# Antibody substitutions against a RelE/ParE family toxin

The target is a type II toxin-antitoxin system RelE/ParE family toxin from Thalassospira, possibly a single domain of it.

Target sequence: MVIWSDHALSQLGQIHRYISETAPHYARHVSDTIADKSETLADFSARGRIVPEIGNPQIREIAVFSWRLIYQTDSGQTVIIAILHQRQSFTLPPTDND

Starting antibody Fv, numbered sequentially along each chain (H: marks heavy-chain residues, L: light-chain residues, and target residues have no prefix): VH: EVQLVQSGPELKKPGASVKVSCKASGYNILLRAMNWVRQAPGQGLEWMGWIDTLNGKATYADDFKGRFVFSLDTSVSTAYLQISSLKAEDTAVYYCERPPPHGNWGQGTLVTVSS VL: DIQVTQSPSSLSASVGDRVTITCITSTDTDGKANWYQQKPGKVPKLLISGVTSLEPGVPSRFSGSGSGTDFTLTISSLQPEDVATYYCLQSVGDTSTFGQGTKVEIK

Predicted starting complex, target first:
Amino acid sequence: MVIWSDHALSQLGQIHRYISETAPHYARHVSDTIADKSETLADFSARGRIVPEIGNPQIREIAVFSWRLIYQTDSGQTVIIAILHQRQSFTLPPTDND
Amino acid sequence: EVQLVQSGPELKKPGASVKVSCKASGYNILLRAMNWVRQAPGQGLEWMGWIDTLNGKATYADDFKGRFVFSLDTSVSTAYLQISSLKAEDTAVYYCERPPPHGNWGQGTLVTVSS
Amino acid sequence: DIQVTQSPSSLSASVGDRVTITCITSTDTDGKANWYQQKPGKVPKLLISGVTSLEPGVPSRFSGSGSGTDFTLTISSLQPEDVATYYCLQSVGDTSTFGQGTKVEIK
């Protein structure tokens, strides 16, 4: 089972809203495709490339359209931690003290 | 395990309203739209439409524009179907479905509209 | 909304027979024909998504094919447990339409 962080879910909603301004049917298609591709990572978590700005083999990405779907493996569990436009740089979120 | 659990059967008089709930568990309801499907007794499946769970916008098949309203409360992972001004021909089983390729179905909710 | 017609409306066949159900649309679709099985008194079950993709646990005797406006569900060797009504679901844009169903019985 693949888990989505709240941050990644928020980013999915932002992508959907961004596309919906001009192409509402296409927006749902994009978000559905991102969700579908994420499910394949439950069984094949090493299929994505290592996120180059991080270099940690447990933090990887796959491309879905023009978006980077960023995920982490943690004790056999795959977590979607971010979705970024292909032009954005990824940084790890800060720890829980904000 | 993904489950869609619907509210129990309803017996209504013509002119009343009904609200069917569909609670999703085992996945985040935001990740996939929700379909609604009707089946009148002894009849085939009718696709009623879908709700986009990211923005709450519903799309209805032509025959279901009007008295049928889809809504969503993501805080409790629940989709709703409301039918107003009930008619006898609304008597049917109503299903929620997580669409293909998943194809998870609720158990169905029988709505009976009788004088 | 598109129109979707299944053929035949019903059929009766012997165990081991090859069964073919067709689904024809009024216009070209997105190539997303889906097939459902509903056994008497049960909720519908997705058999095939995306024209050809069998769902997990569906026996390999079921197959789907087609493109454009013509789509087919095939049962290569009918079994007693396949007694059910079969529905195709076709999509164009953000709307979908079920065929009227095909009732399959054993002679």
């Amino acid at each position: 089972m693949v888990i989505w962080s709240d941050h990644a879910l928020s980013q999915l909603g932002q992508i959907h809203r961004y596309i919906s301004e001009t192409a509402p049917h296409y927006a749902r298609h994009v978000s559905d495709t991102i969700a579908d591709k994420s499910e394949t990572l439950a069984d094949f978590s090493a299929r994505g490339r290592i996120v180059p700005e991080i270099g940690n083999p447990q933090i990887r990405e796959i491309a879905v359209f023009s978006w980077r779907l960023i995920y982490q493996t943690d004790s056999g569990q795959t977590v979607i931690i971010a979705i970024l436009h292909q032009r954005q740089s990824f940084t790890l979120p800060p720890t829980d003290n904000d | 395990e993904v489950q869609l659990v619907q509210s129990g059967p309803e017996l209504k008089k013509p002119g009343a309203s009904v609200k069917v709930s569909c609670k999703a568990s085992g996945y985040n309801i935001l990740l996939r739209a929700m379909n609604w499907v009707r089946q009148a007794p002894g009849q085939g499946l009718e696709w009623m439409g879908w709700i986009d769970t990211l923005n709450g916008k519903a799309t209805y098949a032509d025959d279901f524009k009007g008295r049928f309203v889809f809504s969503l409360d993501t805080s409790v992972s629940t989709a709703y179907l409301q039918i107003s001004s009930l008619k006898a021909e609304d008597t049917a089983v109503y299903y929620c479905e997580r669409p293909p390729p998943h194809g998870n179905w609720g158990q169905g909710t029988l709505v009976t509209v009788s004088s | 909304d598109i129109q979707v017609t299944q053929s035949p409306s019903s059929l009766s066949a012997s165990v081991g027979d090859r069964v073919t159900i067709t689904c024809i649309t009024s216009t070209d679709t997105d190539g997303k024909a889906n097939w459902y099985q509903q056994k008497p008194g049960k909720v519908p079950k997705l058999l095939i998504s995306g024209v050809t993709s069998l769902e997990p646990g569906v026996p390999s005797r079921f197959s789907g094919s087609g493109s454009g406006t013509d789509f087919t569900l095939t049962i290569s060797s009918l079994q007693p447990e396949d007694v059910a009504t079969y529905y195709c679901l076709q999509s164009v844009g953000d709307t979908s339409t079920f065929g009227q169903g095909t009732k399959v019985e054993i002679k």

All structures and changes in binding described here are computed predictions that no measurement has confirmed.

## CDR-L3 and the target's acidic residues

The first candidate combines H:L30V with L:D94Y and is expected to help binding. In CDR-H1, position 30 hydrogen-bonds to R28 through its backbone both before and after the change. In CDR-L3, the aspartate rests against H25 and hydrogen-bonds to it through the backbone, whereas the tyrosine lies against R28 and H29 and hydrogen-bonds to D32. A ring with a polar tip plausibly suits this charged helical surface, although the pairing leaves the credit unassigned. Both substitutions enter the working design.

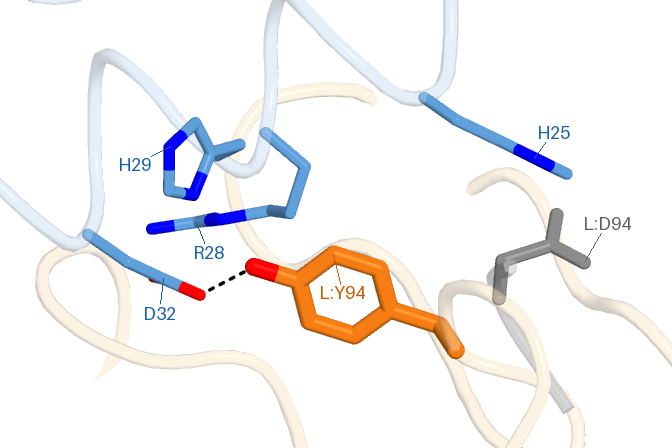
L:D94Y beside H25, R28, H29 and D32, with the old side chain gray, the new one orange and the target's residues blue. Throughout, dashed lines are the polar contacts of just the one model drawn; the text follows the consensus of the predictions, so the two can differ.

H:R32P with L:Y94H is expected to hurt badly. The model cannot place this candidate reliably, so only the former contacts are informative. Proline cannot reproduce the salt bridges from H:R32 to D32 and D36 and may distort CDR-H1, while histidine has less reach than the tyrosine it replaces. Neither is kept.

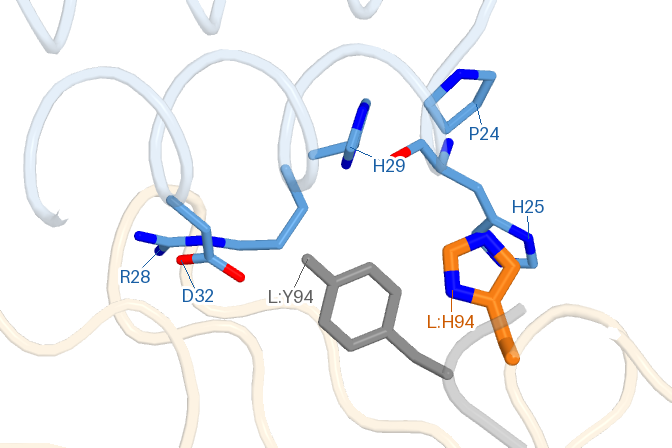
L:Y94H laid onto the earlier design's pose, with P24, H25, R28, H29 and D32.

On its own, H:H102R in CDR-H3 is also expected to hurt greatly. The histidine touches and hydrogen-bonds to E39; the arginine forms salt bridges with D36 and E39, and H:R98 gains one with E39. Yet H:V30 and H:T53 lose their hydrogen bonds to R28, and H:L31 leaves A35. The longer side chain appears to gain charge pairs by shifting the binder off other contacts, and the histidine stays.

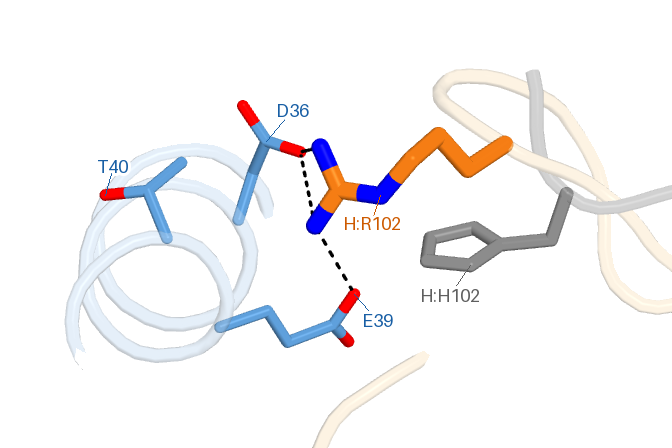
H:H102R with D36, E39 and T40.

## The heavy-chain loops around L9 and R28

Pairing H:L31I with L:Y94D is expected to hurt considerably. Isoleucine meets the same nonpolar patch of W4, L9 and A35 as leucine, but the aspartate only grazes H25 and gives up the tyrosine's contacts. R28 also loses its hydrogen bonds with H:V30 and H:T53 and its packing with H:L54. The contacts point toward position 94 without clearing the isoleucine, and both are discarded.

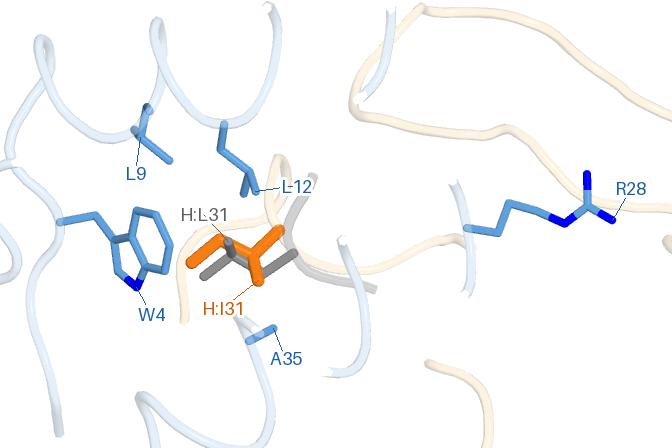
H:L31I among W4, L9, L12, R28 and A35.

The candidate carrying H:L54R and H:H102N is expected to hurt heavily, and its binding orientation is uncertain. H:L54 in CDR-H2 normally sits against L12, H16 and R28, where arginine would bring positive charge close to R28. The shorter asparagine at position 102 may fail to reach E39. Either could account for the result, and the working design is unchanged.

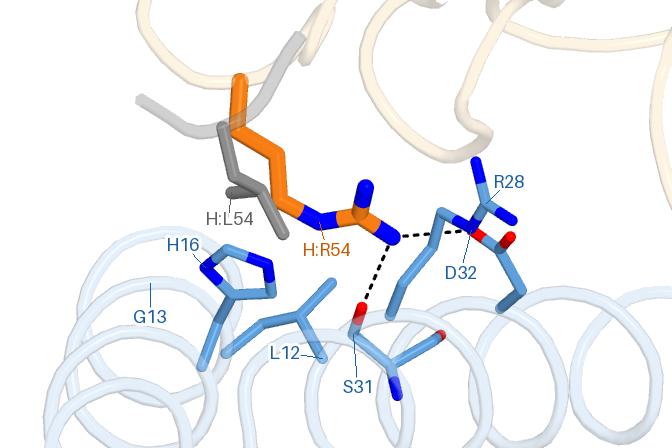
H:L54R with L12, G13, H16, R28, S31 and D32.

A single substitution, H:L31H, is expected to hurt severely. No dependable complex emerges, but the leucine's contacts suggest a reason: a flat, polar imidazole is a poor replacement for an aliphatic side chain against W4, L9 and A35. Leucine is retained.

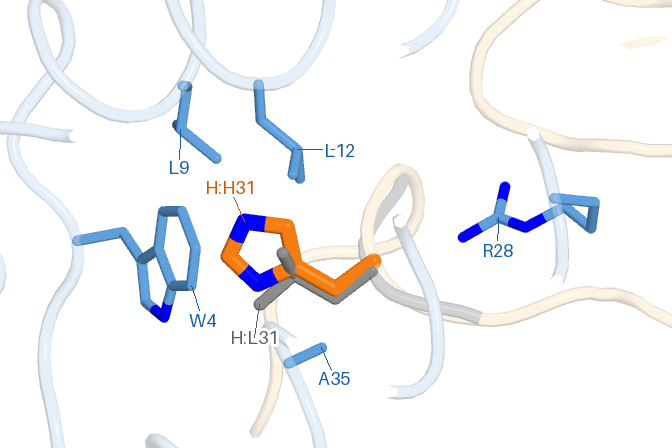
H:L31H laid onto the earlier design's pose, with W4, L9, L12, R28 and A35.

H:D52Y together with H:L54M is expected to hurt a great deal, again leaving the placement unresolved. H:D52 forms a salt bridge with R28 and a hydrogen bond with H16, and tyrosine removes its charge while adding bulk. Methionine is chemically the milder change, but its effect cannot be separated out. The pair is rejected.

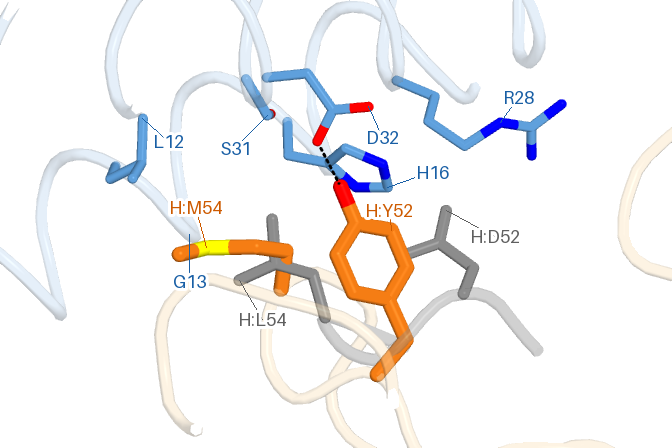
H:L54M and H:D52Y with L12, G13, H16, R28, S31 and D32.

With H:V30E and L:Y94D, the changes are expected to hurt sharply, and the model settles on no trustworthy pose. Position 30 binds R28 through its backbone, so an acidic side chain offers no obvious advantage there, and the tyrosine's hold on R28, H29 and D32 is removed as well. Neither goes forward.

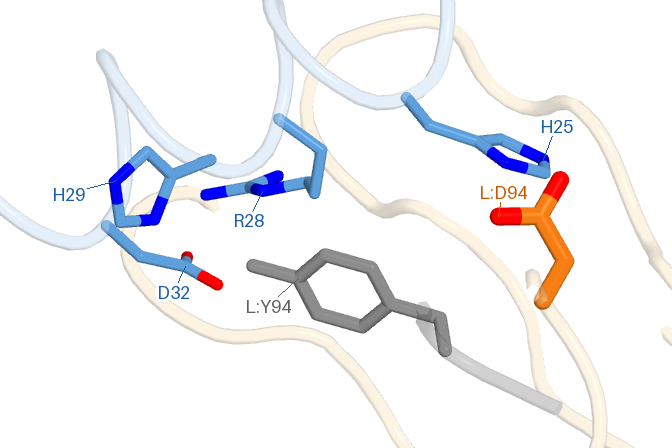
L:Y94D laid onto the earlier design's pose, with H25, R28, H29 and D32.

Combining H:V30D with H:W50Y is likewise expected to hurt greatly. H:W50 lies against R28, and tyrosine would offer that arginine a smaller aromatic face, while aspartate introduces charge into CDR-H1. Without a credible structure the cause remains open, and valine and tryptophan stay.

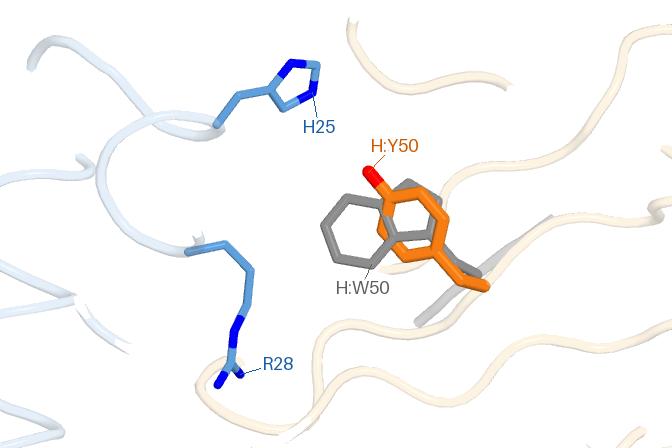
H:W50Y laid onto the earlier design's pose, with H25 and R28.

H:G26M and H:A33D, both in CDR-H1, are together expected to hurt badly. The glycine only brushes M1 and the alanine only brushes R28 and D32, so lost contacts explain little, and the candidate cannot be positioned with confidence. Larger side chains may disturb the loop, or the aspartate may repel D32. Both are dropped.

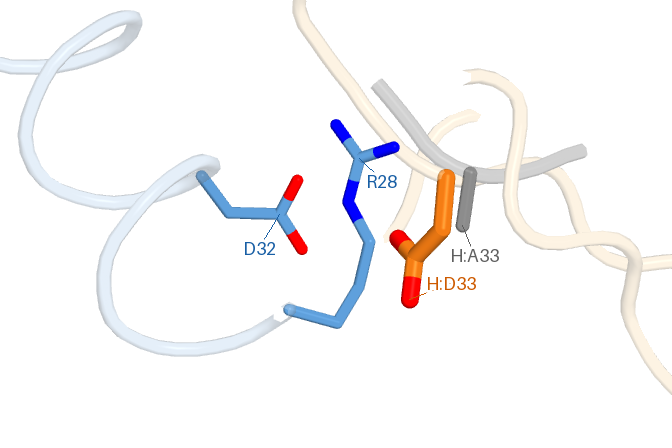
H:A33D beside R28 and D32.

## The helical face around H25

H:T59D in CDR-H2 is expected to help. Threonine makes no lasting contact with the target, whereas aspartate hydrogen-bonds to H25. A carboxylate is a natural partner for an imidazole NH, and because this is the only change, the new bond is the likely source of the gain. H:D59 joins the working design.

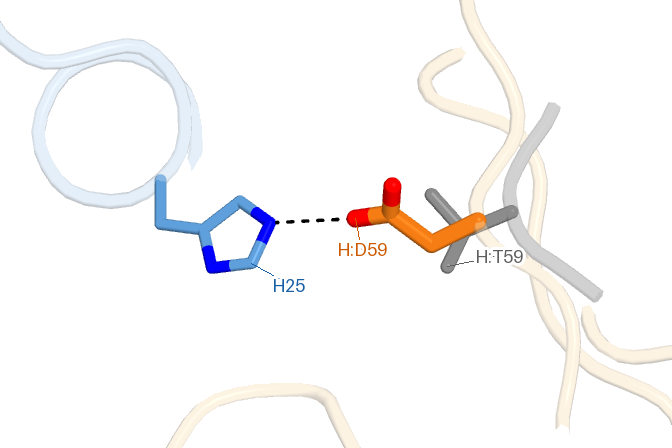
H:T59D beside H25.

Introducing H:V30M with L:Y94D is expected to hurt substantially. Methionine makes only glancing contact with L9, and position 30 loses its backbone bond to R28. In the working design, L:Y94 hydrogen-bonds to D32 and to the backbone of R28 and H29; aspartate merely skims H25. H:T53 also lets go of R28. New packing of H:H102 on E39 evidently does not compensate, and the candidate is set aside.

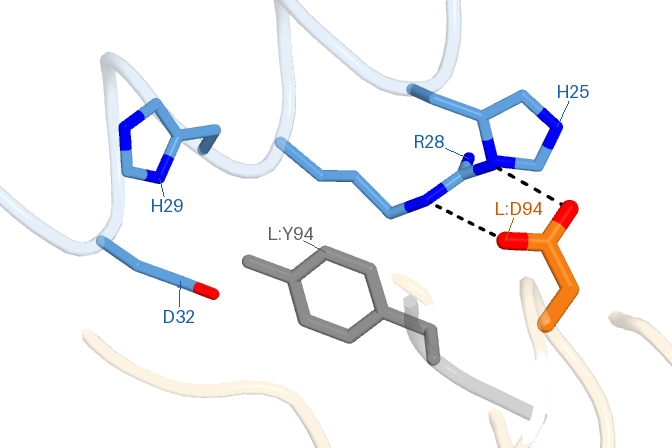
L:Y94D with H25, R28, H29 and D32.

H:L54F with L:Y94W is expected to hurt, though less than the preceding pair. Phenylalanine keeps the leucine's contacts with L12, H16 and R28 and extends to G13 and S31. Tryptophan lies against H25, Y26 and H29 and hydrogen-bonds to H25, but abandons R28 and D32. The larger rings may be gaining surface at the expense of better-placed hydrogen bonds. Neither is adopted.

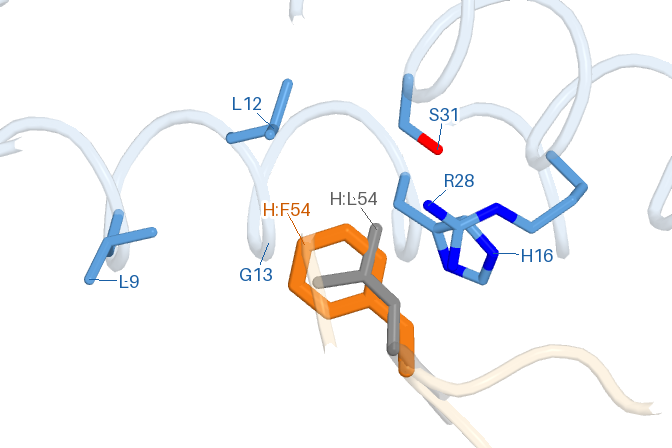
H:L54F among L9, L12, G13, H16, R28 and S31.

## Contacts along the target from E39 to H16

The combination of H:R32H and H:H102Y is expected to hurt strongly. H:R32 forms salt bridges with D32, D36 and E39, which histidine reduces to a hydrogen bond with D32. Tyrosine at position 102 trades the bond to E39 for one to D36. The binder also seems to slide, as L:Y94 reaches S20 and P24 while H:N28 leaves L9 and H:V30 loses its bond to R28. The working design stands.

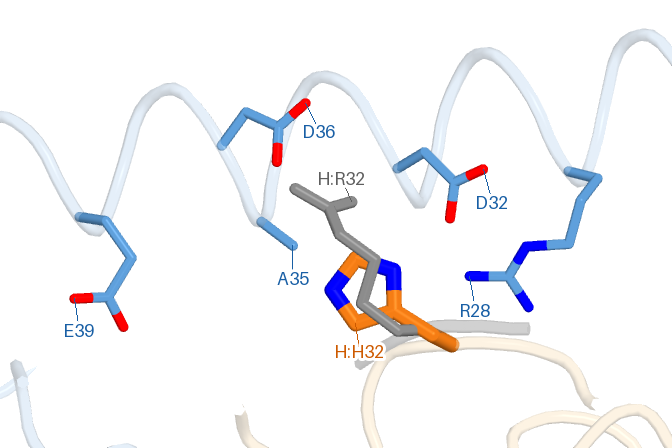
H:R32H with R28, D32, A35, D36 and E39.

Tested alone, L:Y94D is expected to hurt greatly. Faint contact with H25 replaces the tyrosine's packing and hydrogen bonds, and both H:V30 and H:T53 lose their bonds to R28. The tyrosine therefore seems to steady the heavy chain on the target too, and it is kept. This result supports it as the source of the first candidate's gain, and means that H:L31I, H:V30E and H:V30M cannot be judged from candidates that also carried this reversion.

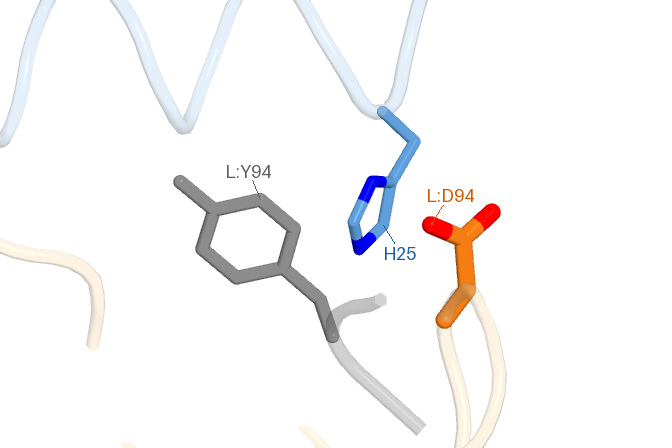
L:Y94D near H25, with the old binder laid onto the new pose.

H:R32M with H:N55I is expected to hurt by a wide margin. Methionine packs against D32 and A35 but cannot form salt bridges, and H:H102 switches from E39 to D36. In CDR-H2, isoleucine exchanges the asparagine's packing on H16 for slight contact with H16, R17 and S20. Every candidate lacking H:R32 fares poorly, which suggests that its charge matters, although each carries a second change. Both substitutions are discarded.

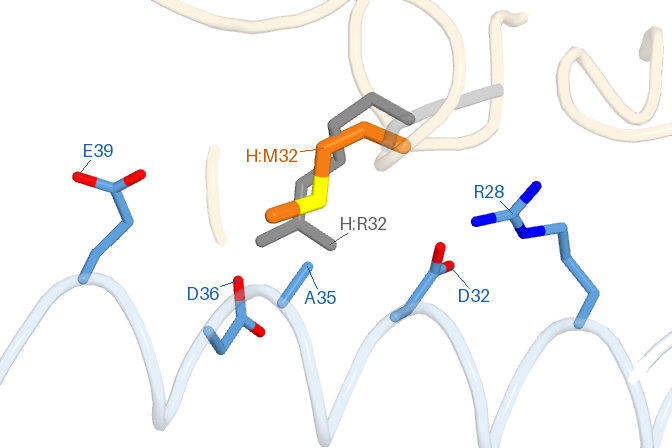
H:R32M with R28, D32, A35, D36 and E39.

Together, H:N55S and L:T95I are expected to help. Serine has only marginal contact with H16, where asparagine packed against it. In CDR-L3, threonine has no persistent partner, but isoleucine rests against H25. Added nonpolar contact with that ring is a plausible explanation, though neither substitution is tested alone. Both are carried forward.

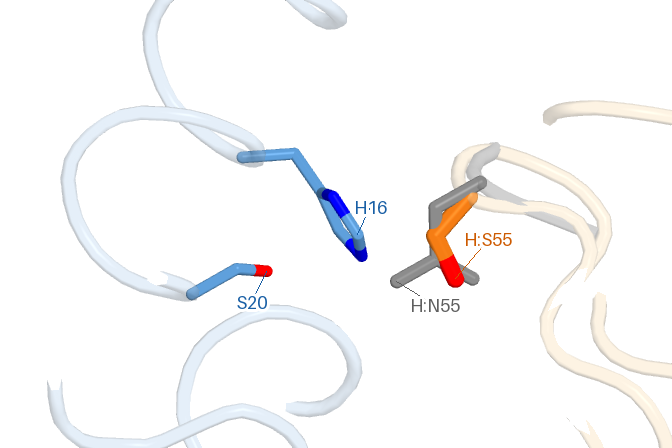
H:N55S beside H16 and S20.

## What the target asks of a binder

The best design carries H:L30V, H:N55S, H:T59D, L:D94Y and L:T95I. It has a confidently modelled interface and is predicted to bind far better than the starting antibody.

Final sequence: VH: EVQLVQSGPELKKPGASVKVSCKASGYNIVLRAMNWVRQAPGQGLEWMGWIDTLSGKADYADDFKGRFVFSLDTSVSTAYLQISSLKAEDTAVYYCERPPPHGNWGQGTLVTVSS VL: DIQVTQSPSSLSASVGDRVTITCITSTDTDGKANWYQQKPGKVPKLLISGVTSLEPGVPSRFSGSGSGTDFTLTISSLQPEDVATYYCLQSVGYISTFGQGTKVEIK

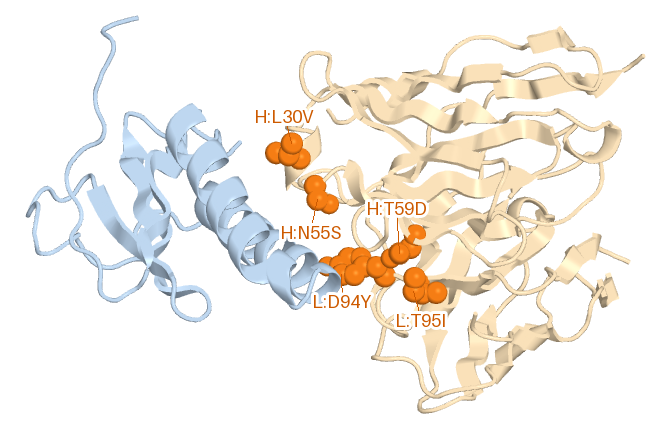
The whole final complex, with the target pale blue, the binder pale orange and the side chains that differ from the start as orange spheres.

The predictions favor a binder organized around R28. That arginine pairs with an aspartate at H:52, lies against the aromatic H:W50 and L:Y94, and hydrogen-bonds with H:T53 and the CDR-H1 backbone. Tyrosine at L:94, whose polar tip suits D32, is the best-supported choice. Nearby, H25 favors a hydrogen-bonding carboxylate at H:59 and probably an aliphatic neighbor at L:95.

Elsewhere, the predictions favor leucine at H:31 against W4 and A35, and support keeping leucine at H:54 against L12 and H16. The acidic D32, D36 and E39 appear best served by arginine at H:32, with histidine at H:102 bonding to E39.

The clearest changes to avoid are aspartate at L:94, histidine at H:31 and arginine at H:102, each expected to hurt greatly on its own. Removing the charge at H:32 or H:52, or enlarging the residue at H:54, is also disfavored, though only on evidence from paired substitutions. In these models, extra surface or salt bridges do not pay when they cost the hydrogen bonds to R28.